# Reviewing a minibinder for the ribonuclease VapC

An arginine projects from a helix of the bacterial ribonuclease VapC, placing a positive charge beside a largely nonpolar patch. A helical minibinder of 92 residues is modelled against this site. Every structure and binding outcome described here is computed rather than measured.

Target sequence: MTLFLLDTNAVSDLLRRPAGPVAERVRLVGEDNICMSIVVSAELEYGAGKKADRTLERRIEEIRRRIPVMAFEQPADLHYGIIRARLEAKGRQIGANDLFIAAHALALGATLVTDNIREFSRVPDLPIENWLRH

Starting binder: SRRRWDRRLSQEIESIERHGAPELARTLRRLLERARESADDPRRQYDYYQAIALAAVTFNIAYRKHGGDVEAAEAAVERRRGGRIRELLARR

Backbone model:
Amino acid sequence: MTLFLLDTNAVSDLLRRPAGPVAERVRLVGEDNICMSIVVSAELEYGAGKKADRTLERRIEEIRRRIPVMAFEQPADLHYGIIRARLEAKGRQIGANDLFIAAHALALGATLVTDNIREFSRVPDLPIENWLRH
Amino acid sequence: SRRRWDRRLSQEIESIERHGAPELARTLRRLLERARESADDPRRQYDYYQAIALAAVTFNIAYRKHGGDVEAAEAAVERRRGGRIRELLARR
């Protein structure tokens, strides 16, 4: 059984479209196999607060009750250090929050669910799926 | 800081051995020795480091999931990481 870590865009699709493509894949793989990083939760908090949208705030609260928010704890710090160094050695960068999310997926033994394939494919040995395509 | 990662990874390998997987621990020590020999080639060295870290994650998750079944944890490492480990150990 594979654990799936949803990135911010995947969780956002689940919020916008309860019968959309991400929701369909969640039903297929099972809700018990789905989680999100505390970093993703933080990005959702920022987005909802900036928009001052109470409906969105309620939806975020509802989805966090269904989908566990995983703490960023050891050994995720070790994975972060190593993959950051690997990317720097190759002269490559990814966004700061995306690097934390990638390290988190590696530490959890999870497959990262994202539509940002170009960015995350730069991280070596990170399993990736795109549930937003079609 | 690379000495720090060596220490952290050594501790993960020792933990695997203590949990009853000395053959896997021995294999991962071979990767760590290759990492130590690669100090002047960071790209190569980091490949070894990450392989060890991922094997430890895979072992620990499977060990907990299967109630301390070492053979199940070793099988999970072989299934998910074995190909990459062999590739890295085959480098000249």

The arginine is target R86. The binder meets it and the neighbouring surface mainly with helix 3, while helix 1 lies along target residues D77 to A85. Each round is compared with the working design, the best variant so far.

## Round 1: R8N

Binder R8, in helix 1, forms a salt bridge with target D77 and rests against L78. With asparagine there, predicted affinity falls sharply. The binder cannot be placed reliably, probably because the short, neutral amide replaces neither arginine's charge nor its reach.

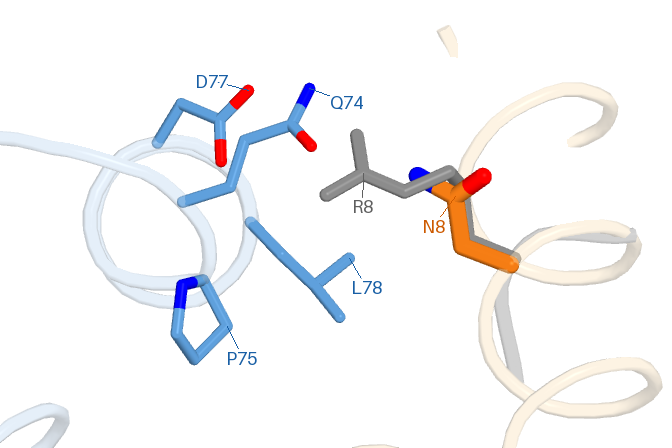
R8N on the earlier pose near target D77 and L78, with the old side chain gray, the new one orange and target residues blue. Throughout, dashed lines are the polar contacts of just the one model drawn; the text counts only contacts that most of the models share.

## Round 2: V57R

In helix 3, binder V57 sits against target H79 and A107. Arginine is expected to hurt. No dependable arrangement of the complex emerges, which suggests that a long, charged side chain fits poorly here.

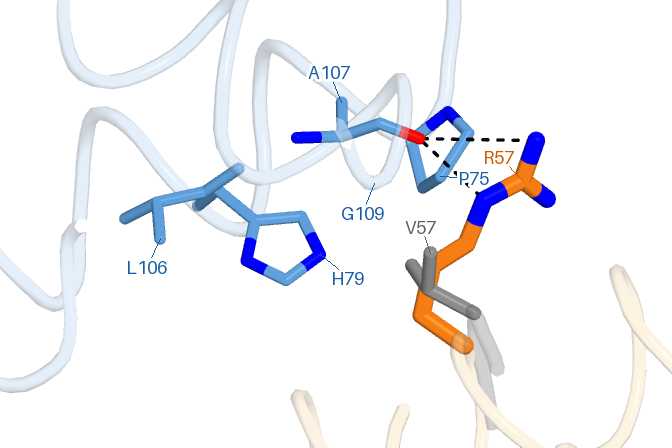
V57R beside target H79, L106 and A107.

## Round 3: W5F

Binder W5, in helix 1, covers target L78, G81, I82 and A85. Phenylalanine brings a predicted gain and enters the working design. It keeps all these contacts except L78, while binder L54 loses touch with target H79. The smaller ring may sit more comfortably on the shallow surface formed by glycine and alanine.

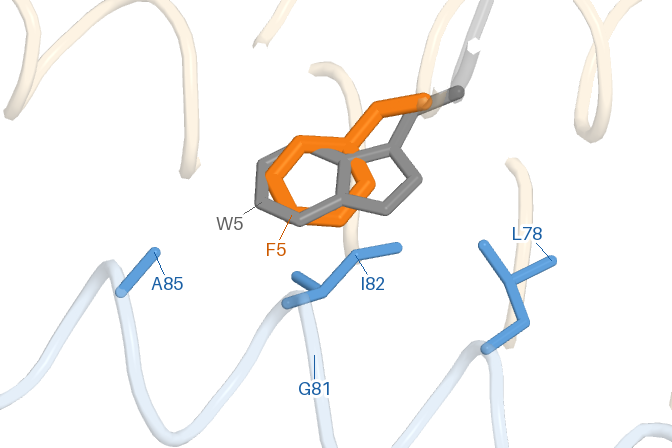
W5F against target L78, G81, I82 and A85.

## Round 4: F5V+Q50V

Binder F5 lies over target G81, I82 and A85, and Q50, in helix 3, hydrogen-bonds to target R86 and the P124 backbone. Valine at both positions is predicted to be severely damaging, and the binding mode becomes uncertain. Losing the ring, the hydrogen bonds or both could be responsible.

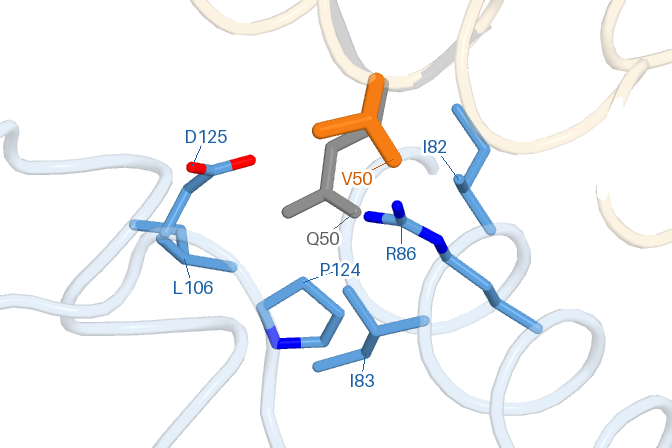
Q50V overlaid on the earlier pose, near target R86 and P124.

## Round 5: D47W

Binder D47, in helix 3, makes a salt bridge with target R86. Tryptophan is predicted to destabilize the complex greatly. No trustworthy placement is found, plausibly because a bulky, neutral ring deprives the arginine of its charge partner.

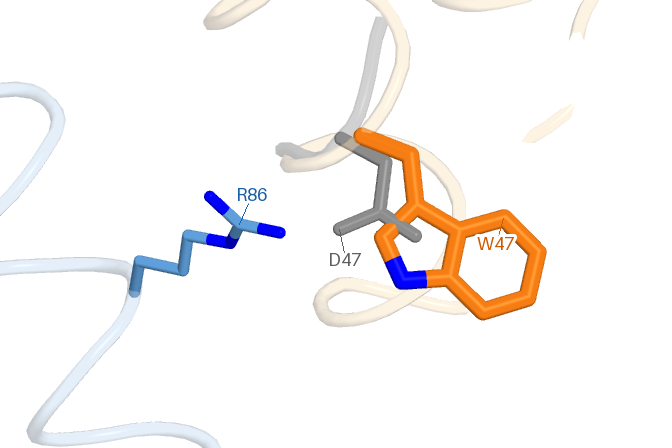
D47W overlaid on the earlier pose, beside target R86.

## Round 6: Y49D

Binder Y49, also in helix 3, leans on target I82. Aspartate leaves predicted affinity essentially unchanged and is not adopted. It still touches I82, but the binder shifts: its E12 reaches target P75, its R43 approaches the like-charged target R86, its Y46 leaves target A85 and A89, and the D47 salt bridge opens. These changes may offset one another.

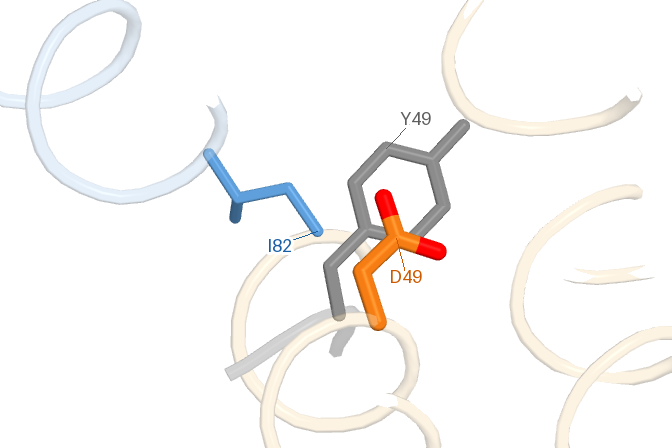
Y49D next to target I82.

## Round 7: R8N+R84D

Binder R8 pairs with target D77 and touches L78, while binder R84, in helix 4, lies near the positive charge of target R86. The result is a large predicted loss, with no reliable model of the interface. Round 1 suggests that R8N is enough to explain it, so the value of reversing the charge at 84 stays unknown.

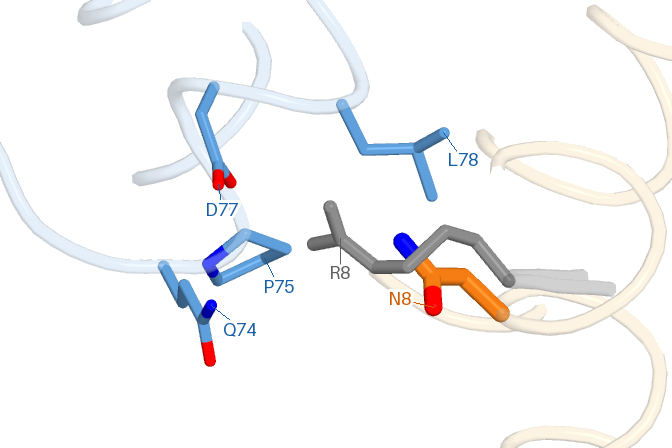
R8N superimposed on the earlier pose, near target D77 and L78.

## Round 8: Q50E+G83P

Binder Q50 hydrogen-bonds to target R86 and the P124 backbone; G83, in binder helix 4, has no lasting target contact. Together the substitutions are expected to hurt. E50 gains a salt bridge with R86, and binder I61 reaches target L108, but the backbone bond is gone and the new carboxylate lies near target D125. That trade may be unfavorable, or proline may disturb helix 4.

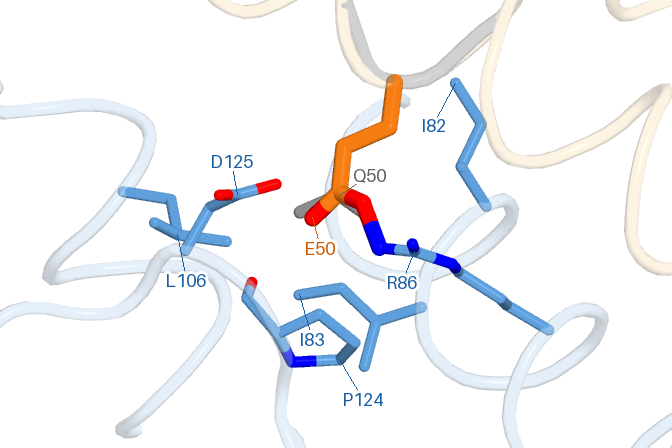
Q50E among target R86, P124 and D125.

## Round 9: R43P+Y49D

Binder R43, early in helix 3, only grazes target A89 and K90, and Y49 touches target I82. Predicted affinity rises, and both substitutions are carried forward.

P43 settles against A89 and K90, and D49 retains I82. Binder Q50 trades its hydrogen bond to target R86 for closer contact with P124, binder L54 regains target H79, and binder R84 is no longer near R86. Since Y49D alone is neutral, proline probably supplies the gain, perhaps by fitting closely and steadying the start of the helix.

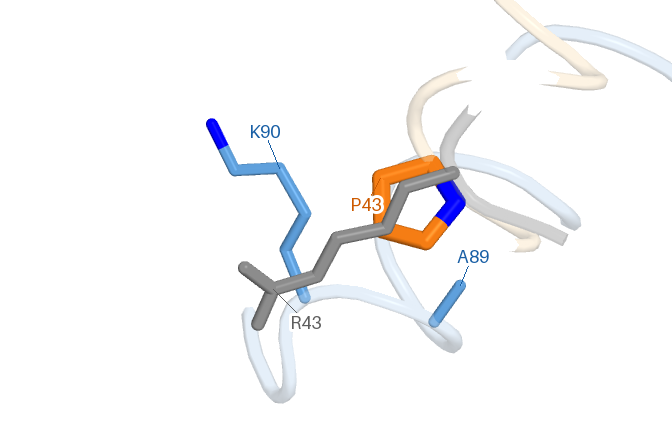
R43P beside target A89 and K90.

## Round 10: Q50Y

Binder Q50 now rests on target P124 and hydrogen-bonds to its backbone. Tyrosine causes a steep predicted loss and leaves the binder's position unresolved. Its rigid ring is probably too large to reproduce the amide's interaction.

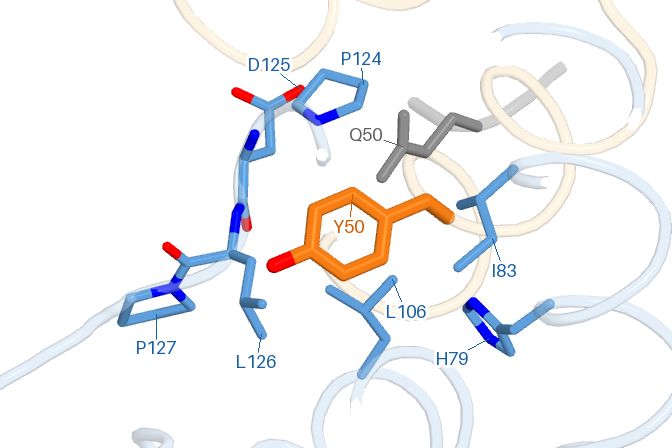
Q50Y overlaid on the earlier pose, near target I83, P124 and D125.

## Round 11: D47W+R80T

Binder D47 pairs with target R86, while R80, in binder helix 4, brushes target G109. The combination is predicted to be highly damaging and yields no convincing complex. As in round 5, removing the salt bridge is the likely cause; R80T cannot be judged separately.

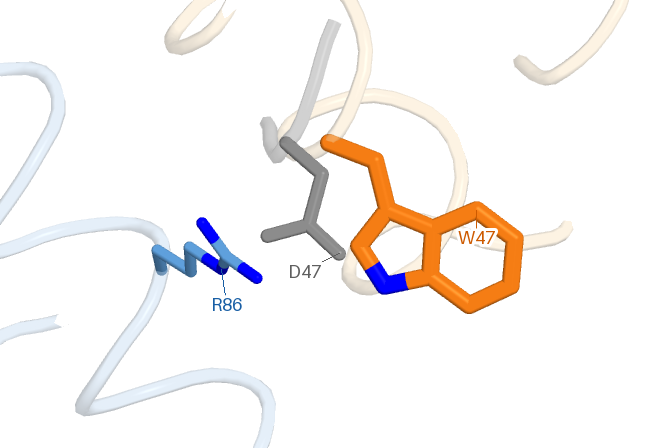
D47W with target R86.

## Round 12: P43K

Binder P43 nestles against target A89 and K90. Lysine is predicted to destabilize the complex. It merely skims target R86, and the binder moves, losing the D47 salt bridge, Q50's hydrogen bond and Y46's contact with target A85. New contacts with target P75, L78 and I82 apparently do not compensate. Like arginine, lysine may be too flexible or too positive for this position.

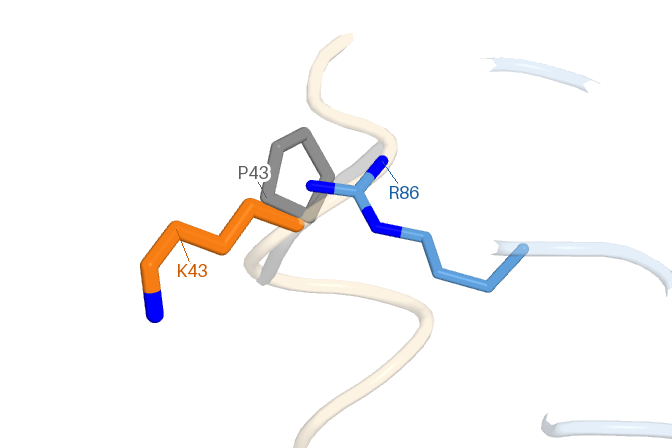
P43K near target R86, with the old binder overlaid on the new pose.

## Round 13: F5W+P43R

Binder F5 covers target G81, I82 and A85, and P43 meets target A89 and K90. When both revert to their starting residues, predicted affinity falls a long way, and the interface cannot be modelled with confidence. The direction agrees with rounds 3 and 9, suggesting that both reversions contribute.

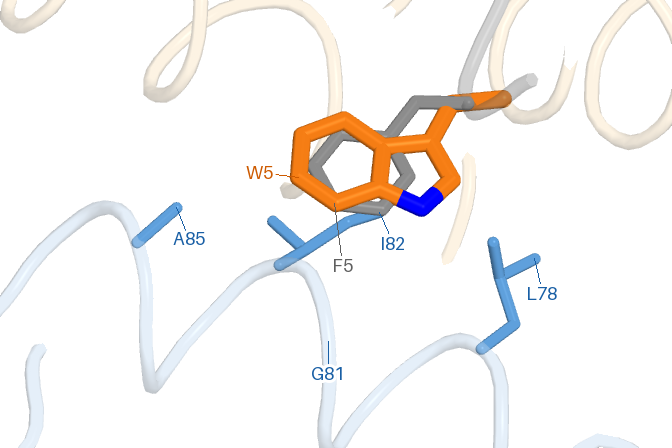
F5W near target G81, I82 and A85.

## Round 14: L54Q

Binder L54, in helix 3, lies among target H79, L106 and D125. Glutamine is expected to hurt badly. It keeps L106 and hydrogen-bonds to the D125 backbone but loses H79, and binder Q50 no longer rests on target P124. The new bond seemingly cannot repay the loss of leucine's nonpolar packing.

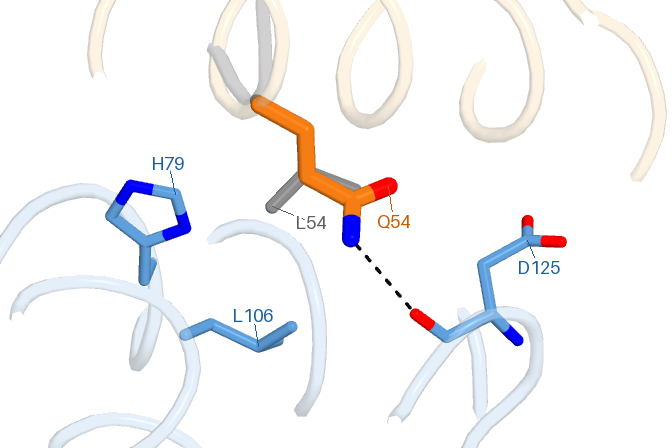
L54Q among target H79, L106 and D125.

## Round 15: V57T

Binder V57 contacts target H79 and A107. Threonine is predicted to be advantageous and joins the working design. It keeps A107 and hydrogen-bonds to H79, while binder I61 gains contact with target L108. Unlike arginine, threonine preserves valine's compact, branched shape, which probably lets it add a polar interaction without crowding.

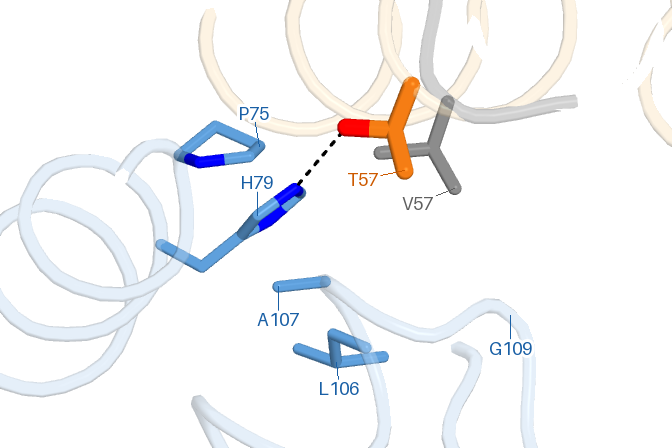
V57T beside target H79 and A107.

## Round 16: D47E

Binder D47 holds its salt bridge with target R86. Lengthening it to glutamate gives a predicted loss. The bridge survives and binder Q50 again hydrogen-bonds to R86, but binder R84 also returns to that arginine's vicinity. The contacts do not clearly explain the result; repulsion or the extra flexibility of glutamate may contribute.

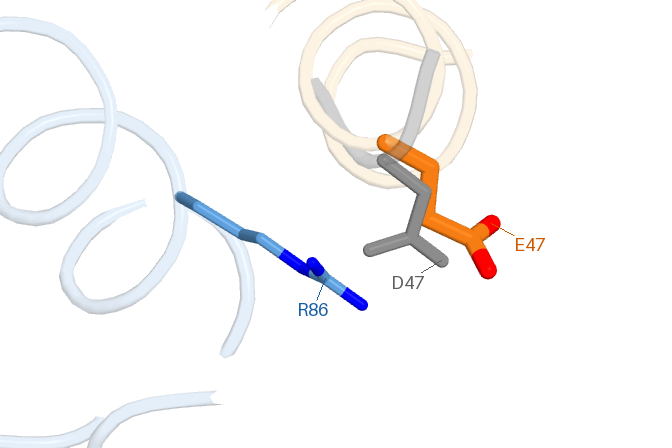
D47E beside target R86.

## The final design and what VapC wants

The best design overall is that of round 15, W5F+R43P+Y49D+V57T, with a large predicted gain over the start and a confidently modelled interface.

Final binder: SRRRFDRRLSQEIESIERHGAPELARTLRRLLERARESADDPPRQYDYDQAIALAATTFNIAYRKHGGDVEAAEAAVERRRGGRIRELLARR

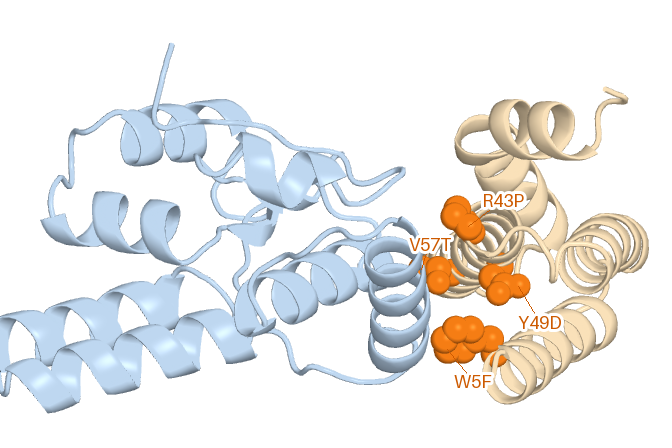
The final complex, with the target pale blue, the binder pale orange and side chains that differ from the start as orange spheres.

On binder helix 1, the predictions favor phenylalanine at 5 over target G81, I82 and A85, and arginine at 8 to pair with target D77. On helix 3, they favor proline at 43 against target A89 and K90, aspartate at 47 for target R86, glutamine at 50 for the target P124 backbone, leucine at 54 against target H79 and L106, and threonine at 57 to hydrogen-bond with H79. Binder position 49 is predicted to tolerate either tyrosine or aspartate. Binder Y46 and I61 add packing, though neither is varied.

The predictions disfavor bulky replacements at binder positions 47, 50 and 57, long positive side chains at 43, a short neutral one at 8 and a polar amide at 54. An added hydrogen bond or salt bridge is not enough in itself: here a new polar contact is expected to help when the side chain also keeps the shape that fits.